# A nanobody against the mannitol-specific enzyme IIA

The target was the bacterial mannitol-specific phosphotransferase enzyme IIA component: MDLVKFLKKELIWVDVSCETQEDIFKTVASQGEKLHYVTSHFLSKLLEREAVFPTGLKLDGYGVALPHTDPECVSEQFIAVLTSKKGIPFQLMEDKNQSVRAEVIFVLGLNEPHSQLEVLRQLMGIIQDKGNIRALNEANSAEQIIQILKKIAVNE

The starting nanobody, numbered sequentially along its chain, was: QVQLVETGGGLVQPGGSLRLSCTASGFELMLYYVYWVRQAPGKGLEWLSGITPLLGRKSYARSVKGRFTISRDNAKNTLYLQMNSLQPDDTAVYFCVKGGGFLYPGEDEEYWGQGTQVTVSS

In silico complex, binder last:
């Protein structure tokens, strides 16, 4: 399963001016509802899930987050991508008493177990390479994000 | 079906080493918190070491830090515990445990292996 199949240009934002994870989640949920990709419960379930089970990942000199919620809130599978040069604070998955500024945020709208596993395997390969995250953060458009991710997927 | 099978236990002299293996089936180790626990004769359960989902951050109990090393081989779906400088107080049954998952962390059942006996005696 190639994660590129779940990228939607309409769910990609570069260098967002948002300052909080709530703003990020509202942005994705609003557009996801307009596209009929998520239910009206998606936003509240996403906020609730992140508060209890945070998804921030601290890597060597940078941060990423992988927010997701109940598959019942997802009508059409997608991966939303948001970049932030300043980073958005997320608590660490490994220790909710610590946080990281997430420079790239992948909001996962996945509702099939096989798709979930394959996408996560690919994402882990992508995010552990600092050069990939830097390239995504330097992108100027949703189209550039898609092309960067396509190029990484081909080289895998 | 979720299954965890420990191997590698046995009798070893003080100062010796053993490597425990835990082969998982029915789930992907990479997606779950997995850890080692032991139970010495007449004592309660003691958490020893764990590895987190995804990035695989490792943690150790103070009693074993520096002597034991946890590792995970995602391709073989196998968790390891390398135990060095073993002493008689390390004598116990050692269990591999599947904990909470990244995708569904709140309602995952814990699953335990059958355990493997480690005996440290001269």
């Amino acid at each position: 399963m190639d994660l590129v199949k779940f990228l939607k240009k309409e769910l990609i934002w570069v260098d967002v001016s948002c300052e909080t994870q709530e703003d990020i989640f509202k942005t994705v949920a609003s557009q996801g509802e307009k596209l009929h990709y998520v239910t009206s419960h998606f936003l509240s379930k996403l906020l609730e899930r992140e508060a209890v089970f945070p998804t921030g990942l601290k890597l060597d000199g940078y941060g990423v987050a992988l927010p997701h919620t109940d598959p019942e809130c997802v009508s059409e599978q997608f991966i939303a991508v948001l970049t932030s040069k300043k980073g958005i604070p997320f608590q660490l998955m490994e220790d909710k008493n610590q946080s990281v500024r997430a420079e790239v945020i992948f909001v996962l709208g996945l509702n099939e177990p096989h798709s979930q596993l394959e996408v996560l395997r690919q994402l882990m390969g992508i995010i552990q390479d600092k050069g990939n995250i830097r390239a995504l953060n330097e992108a100027n458009s949703a189209e550039q994000i898609i092309q960067i991710l396509k190029k990484i997927a081909v080289n895998e | 079906q979720v299954q965890l099978v420990e191997t590698g236990g046995g009798l070893v002299q003080p100062g010796g080493s053993l490597r425990l293996s835990c082969t998982a089936s029915g789930f992907e180790l990479m997606l779950y918190y997995v850890y080692w626990v032991r139970q010495a004769p007449g004592k309660g359960l003691e958490w020893l070491s764990g590895i987190t989902p995804l990035l695989g951050r490792k943690s150790y109990a103070r009693s074993v830090k520096g002597r034991f090393t946890i590792s995970r081989d995602n391709a073989k779906n196998t968790l390891y515990l390398q135990m060095n400088s073993l002493q008689p107080d390390d004598t116990a049954v050692y269990f591999c445990v599947k904990g909470g998952g990244f995708l569904y962390p709140g309602e995952d059942e814990e699953y335990w292996g059958q355990g493997t006996q480690v005996t440290v005696s001269s």

All structures and binding effects here were computed, and only experiments could confirm them.

## The three loops and their footing

The first variant combined M30Y in CDR1, T52S in CDR2, and F102V and P105D in CDR3, and was predicted to impair binding severely. In the parent, meaning the best design so far, F102 lay against the target's L66, H68, M93 and L120, and P105 against its R49 and F53. Valine may have been too small for that hydrophobic patch, but without a reliable model of the complex, no single mutation could be blamed.

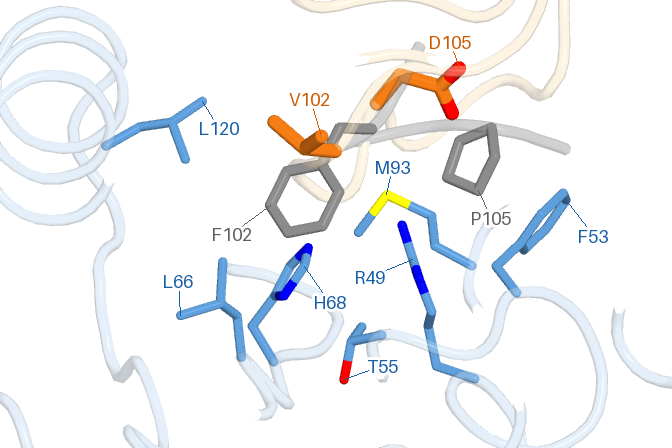
F102V and P105D near target R49, F53, H68 and M93, with old side chains gray, new ones orange and target residues blue. Each close-up shows one of several predicted models, with close polar atoms joined by dashes; the description keeps to bonds found in a majority of the models.

Next came E28P, L54F, L103D and P105S, also predicted to impair binding greatly. No dependable pose emerged. Proline could not keep the salt bridge from binder E28 to target R121, and aspartate put a charge where binder L103 had met target Q116 and L120. Either could have contributed.

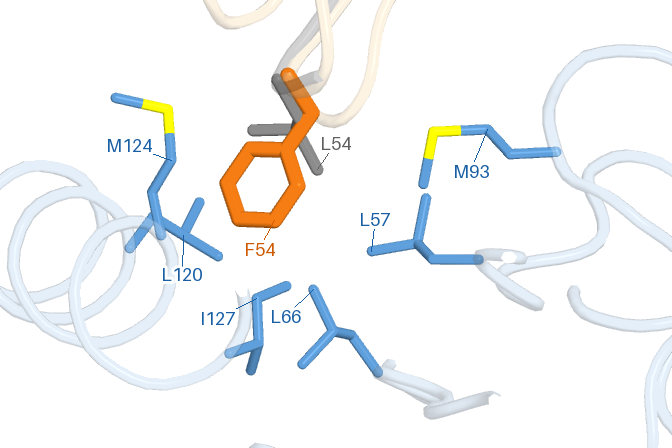
L54F among target L57, M93, L120 and M124.

L54V, alone in CDR2, was predicted to impair binding. Leucine had touched target M93 and M124, whereas valine kept M124 and traded M93 for L57. Binder L31 and F102 also lost target L120. Although other contacts appeared, the shorter side chain may have seated the loops less well.

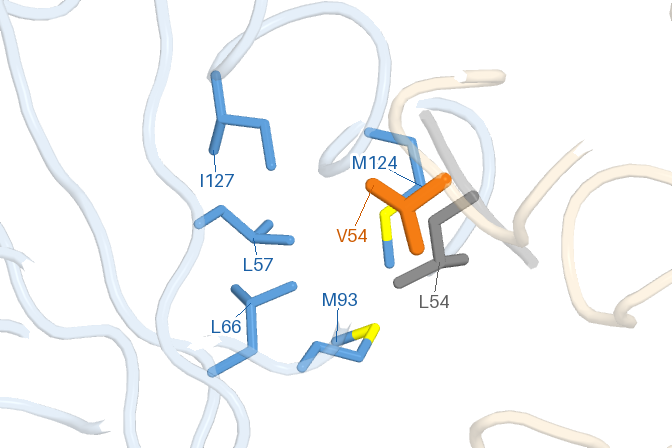
L54V beside target L57, M93 and M124.

Further along CDR2, R57Y left predicted binding about the same. Tyrosine still rested on target E94 but gave up arginine's salt bridge to it, suggesting that the charge pair was dispensable. The parent stayed.

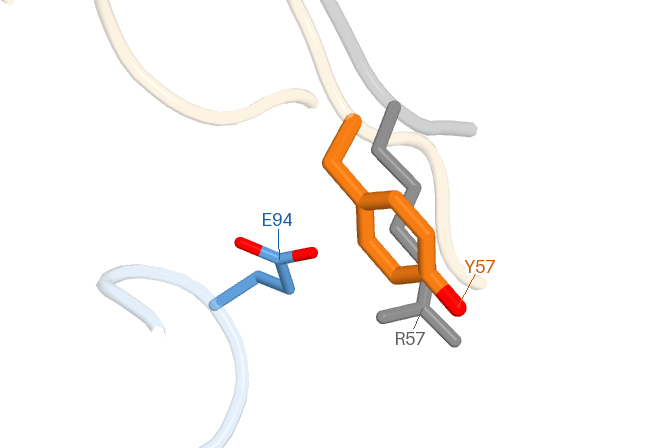
R57Y next to target E94.

In CDR1, L31Y was predicted to impair binding. Like leucine, tyrosine contacted the target helix at L117 and L120, but its binder neighbours E28 and M30 lost their packing on target L117 and R121, respectively. The larger ring perhaps nudged the loop off the helix.

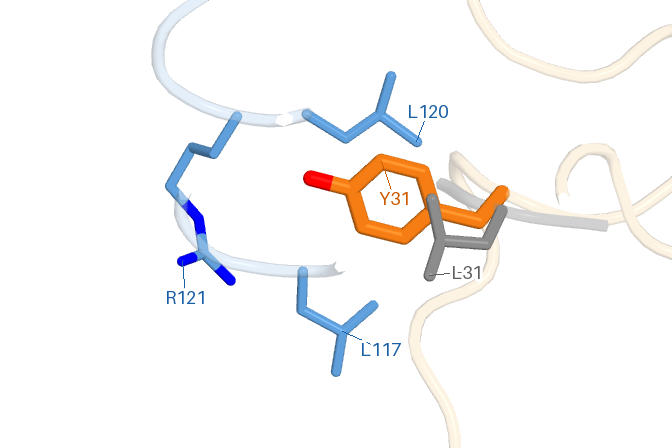
L31Y with target L117, L120 and R121.

For P105L in CDR3, the prediction was again impaired binding. Proline had nestled against target R49 and F53, while leucine found no lasting partner, and the backbone hydrogen bond from binder L103 to target R49 disappeared. Proline's rigid ring probably helped shape this loop.

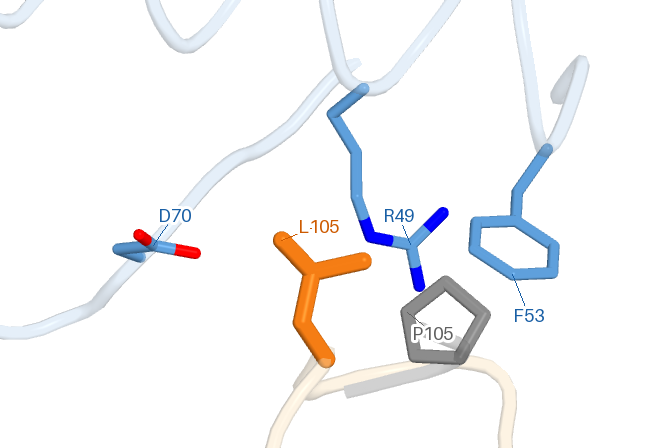
P105L near target R49, F53 and D70, with the old binder laid onto the new pose.

Together, L54Y, R57Y, F102H and Y104N were predicted to impair binding sharply. The complex could not be modelled with confidence. R57Y had been tolerated alone, so suspicion fell on the others: more polar groups at binder positions 54 and 102, both formerly against target M93, and removal of the ring that had touched target P71.

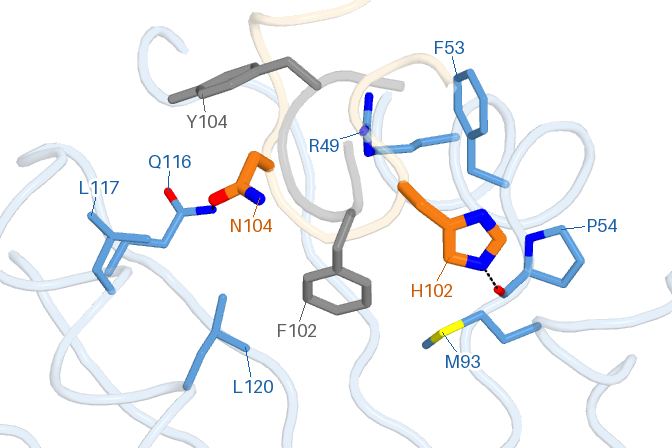
F102H and Y104N with target R49, F53, M93, Q116 and L120.

## Around target M93, E94 and M124

On its own, L54F was predicted to impair binding. Phenylalanine retained target M93 and M124 and added L120, so the contacts did not explain the result. With valine also disfavoured, the site seemed to prefer leucine's particular size and shape.

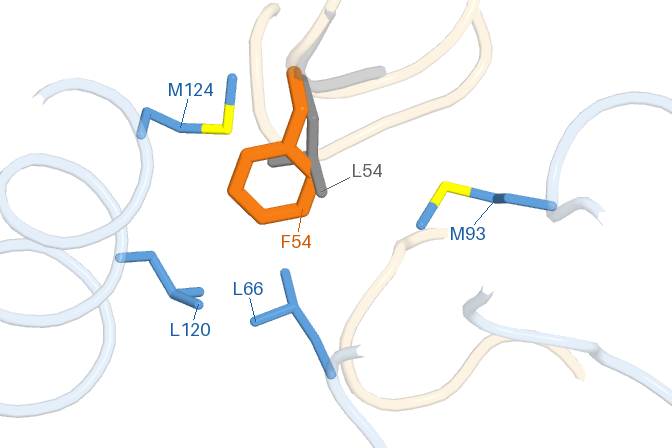
L54F among target L66, M93, L120 and M124.

A variant carrying P53G, R57H, L103F and Y104N made essentially no difference to predicted binding. Binder P53 had only grazed target M93, and glycine made no stable contact. H57 hydrogen-bonded to target E94 in place of the salt bridge. F103 reached target H68 but lost the backbone bond to R49, while N104 let go of target P71 and Q116. Gains and losses may have cancelled, and none of these mutations was kept.

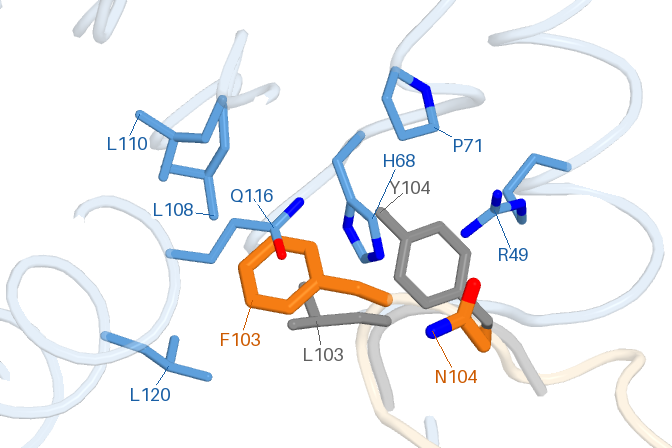
L103F and Y104N near target R49, H68, P71 and Q116.

L55I in CDR2 was predicted to be roughly neutral. Isoleucine held on to target L57 and L59 but no longer reached M124 or Q128, suggesting that those contacts mattered little at this position. The starting design remained the parent.

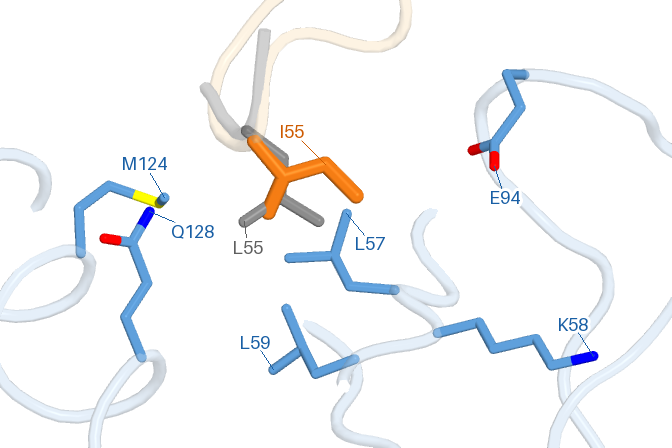
L55I with target L57, L59, M124 and Q128.

## The H68 patch and the neighbouring target helix

L103W in CDR3 was predicted to improve binding. Tryptophan preserved leucine's backbone hydrogen bond to target R49 and its packing on Q116 and L120, and extended to H68, L108 and L110. Binder F102 also gained target L108, and binder L54 gained target L120. The broad indole ring apparently covered a largely hydrophobic surface that leucine had left open. This variant became the parent.

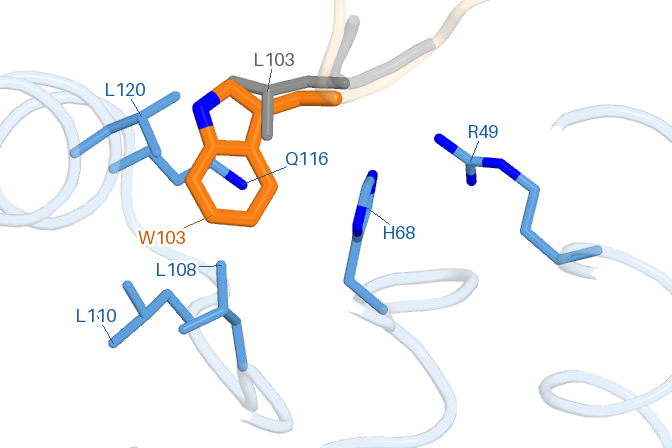
L103W among target R49, H68, L108, L110, Q116 and L120.

On that background, M30F in CDR1 brought a further predicted improvement in binding. Methionine had leaned only on target R121, whereas phenylalanine spanned L120, R121 and M124. A flat ring plausibly suited the nonpolar side of this helix, including the arginine's hydrocarbon stem. F30 was carried forward with W103.

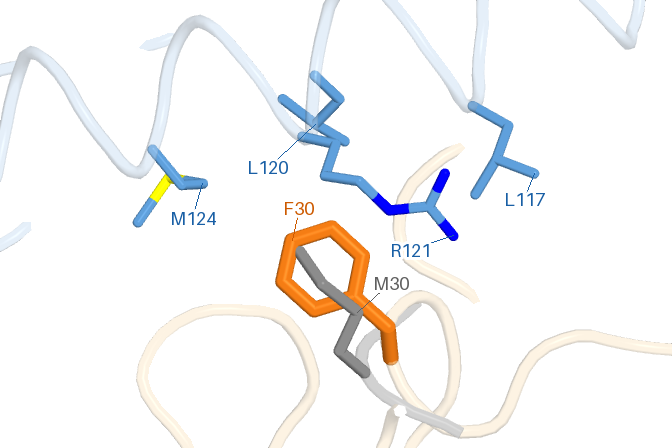
M30F beside target L117, L120, R121 and M124.

The combination of L29I, L31A, T52Q and G106D was predicted to improve binding again. Binder position 29 had no persistent contact before or after. A31 gave up target L117 and merely brushed L120, Q52 lay against target E94 as threonine had, and D106 packed on target F53, which glycine had scarcely reached.

Nearby, binder F30 shifted from target M124 to L117. Binder R57 exchanged its salt bridge with target E94, and a bond to the K58 backbone, for backbone-mediated hydrogen bonds with E94. The benefit could not be assigned to any one mutation, and all four entered the parent.

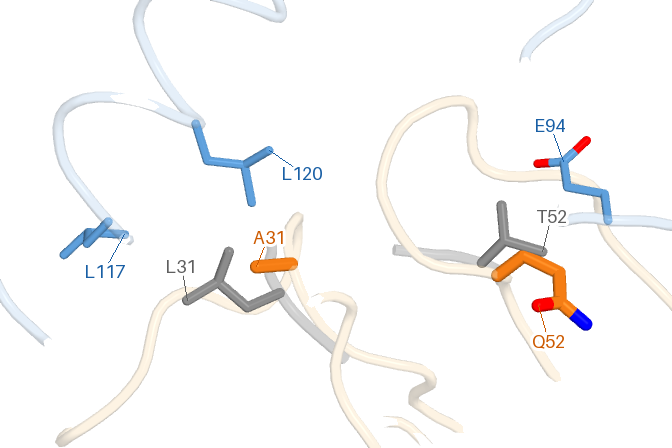
L31A and T52Q with target E94, L117 and L120.

## The CDR3 aromatic pair and the flanking loops

A31M, R57N, F102N and W103Q, introduced together, were predicted to impair binding heavily. In the parent, F102 and W103 had jointly covered target L66, H68, M93, L108, L110 and L120. Small polar amides were probably poor substitutes there, although no trustworthy pose was available to show it.

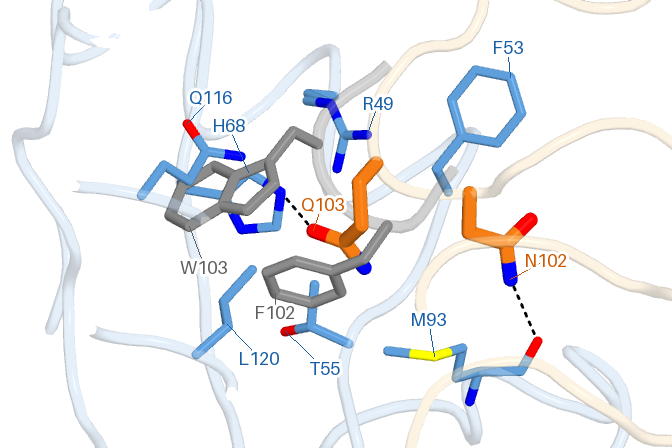
W103Q and F102N near target R49, H68, M93, Q116 and L120.

Another variant joined A31L, G56A, R57S and W103S, and the predicted impairment of binding was large. S103 made just a hydrogen bond to target Q116, losing tryptophan's packing and its backbone bond to R49. A56 lost glycine's backbone bond to target E94, though S57 still hydrogen-bonded to that residue. L31 packed on target L117 and L120. Losing the indole was a likely cause, but it was not isolated.

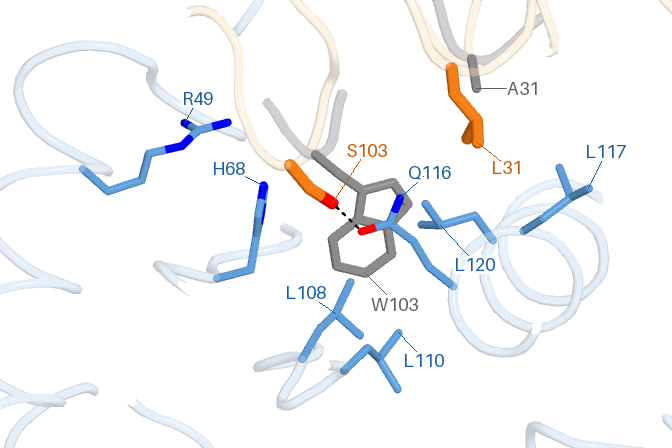
W103S and A31L with target H68, L108, L110, Q116, L117 and L120.

The single mutation F102N was predicted to impair binding severely. Phenylalanine had packed on target L66, H68, M93, L108 and L120, with a backbone hydrogen bond to H68. Asparagine offered only a backbone bond to target R49, and neighbouring W103 lost target L110. Here the loss traced to one position, supporting the idea that F102 was a hydrophobic anchor.

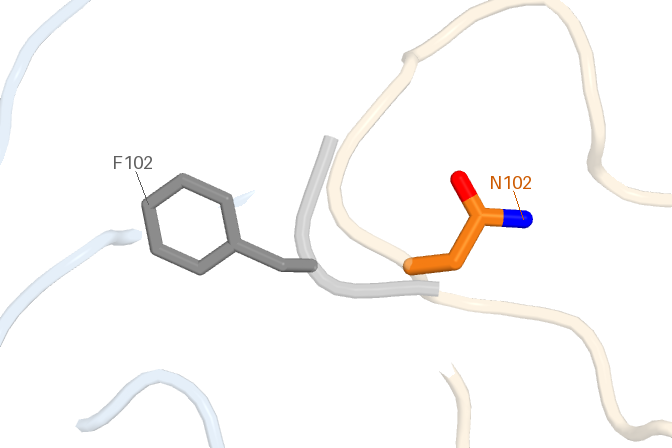
F102N, with the old binder laid onto the new pose and no target residue close enough to be drawn.

## The whole interface

The best design carried L29I, M30F, L31A, T52Q, L103W and G106D. Together these were predicted to improve binding greatly over the start, with a confidently modelled interface.

Its sequence was: QVQLVETGGGLVQPGGSLRLSCTASGFEIFAYYVYWVRQAPGKGLEWLSGIQPLLGRKSYARSVKGRFTISRDNAKNTLYLQMNSLQPDDTAVYFCVKGGGFWYPDEDEEYWGQGTQVTVSS

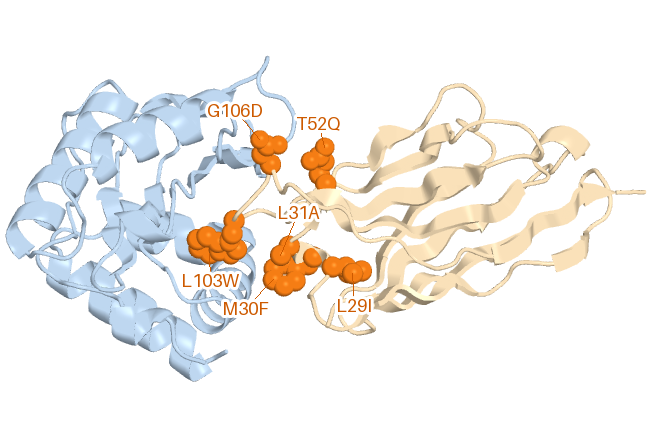
The final complex, with the target pale blue, the binder pale orange and side chains that differ from the start as orange spheres.

So what did this target want? Above all, the predictions favoured large hydrophobic rings in CDR3: F102 against target L66, H68 and M93, and W103 reaching target L108 and L110. They also favoured phenylalanine at binder position 30, along the target helix bearing L120 and R121. Leucine at 54 fared better than valine or phenylalanine, and proline at 105 better than leucine.

There was more freedom at binder position 55, which accepted isoleucine, and at 57, which could meet target E94 without a salt bridge. I29, A31, Q52 and D106 were supported only as a group. The predictions argued against tyrosine at 31 and, most strongly, against small polar replacements in the CDR3 aromatic pair, shown directly at 102 and only in combinations at 103.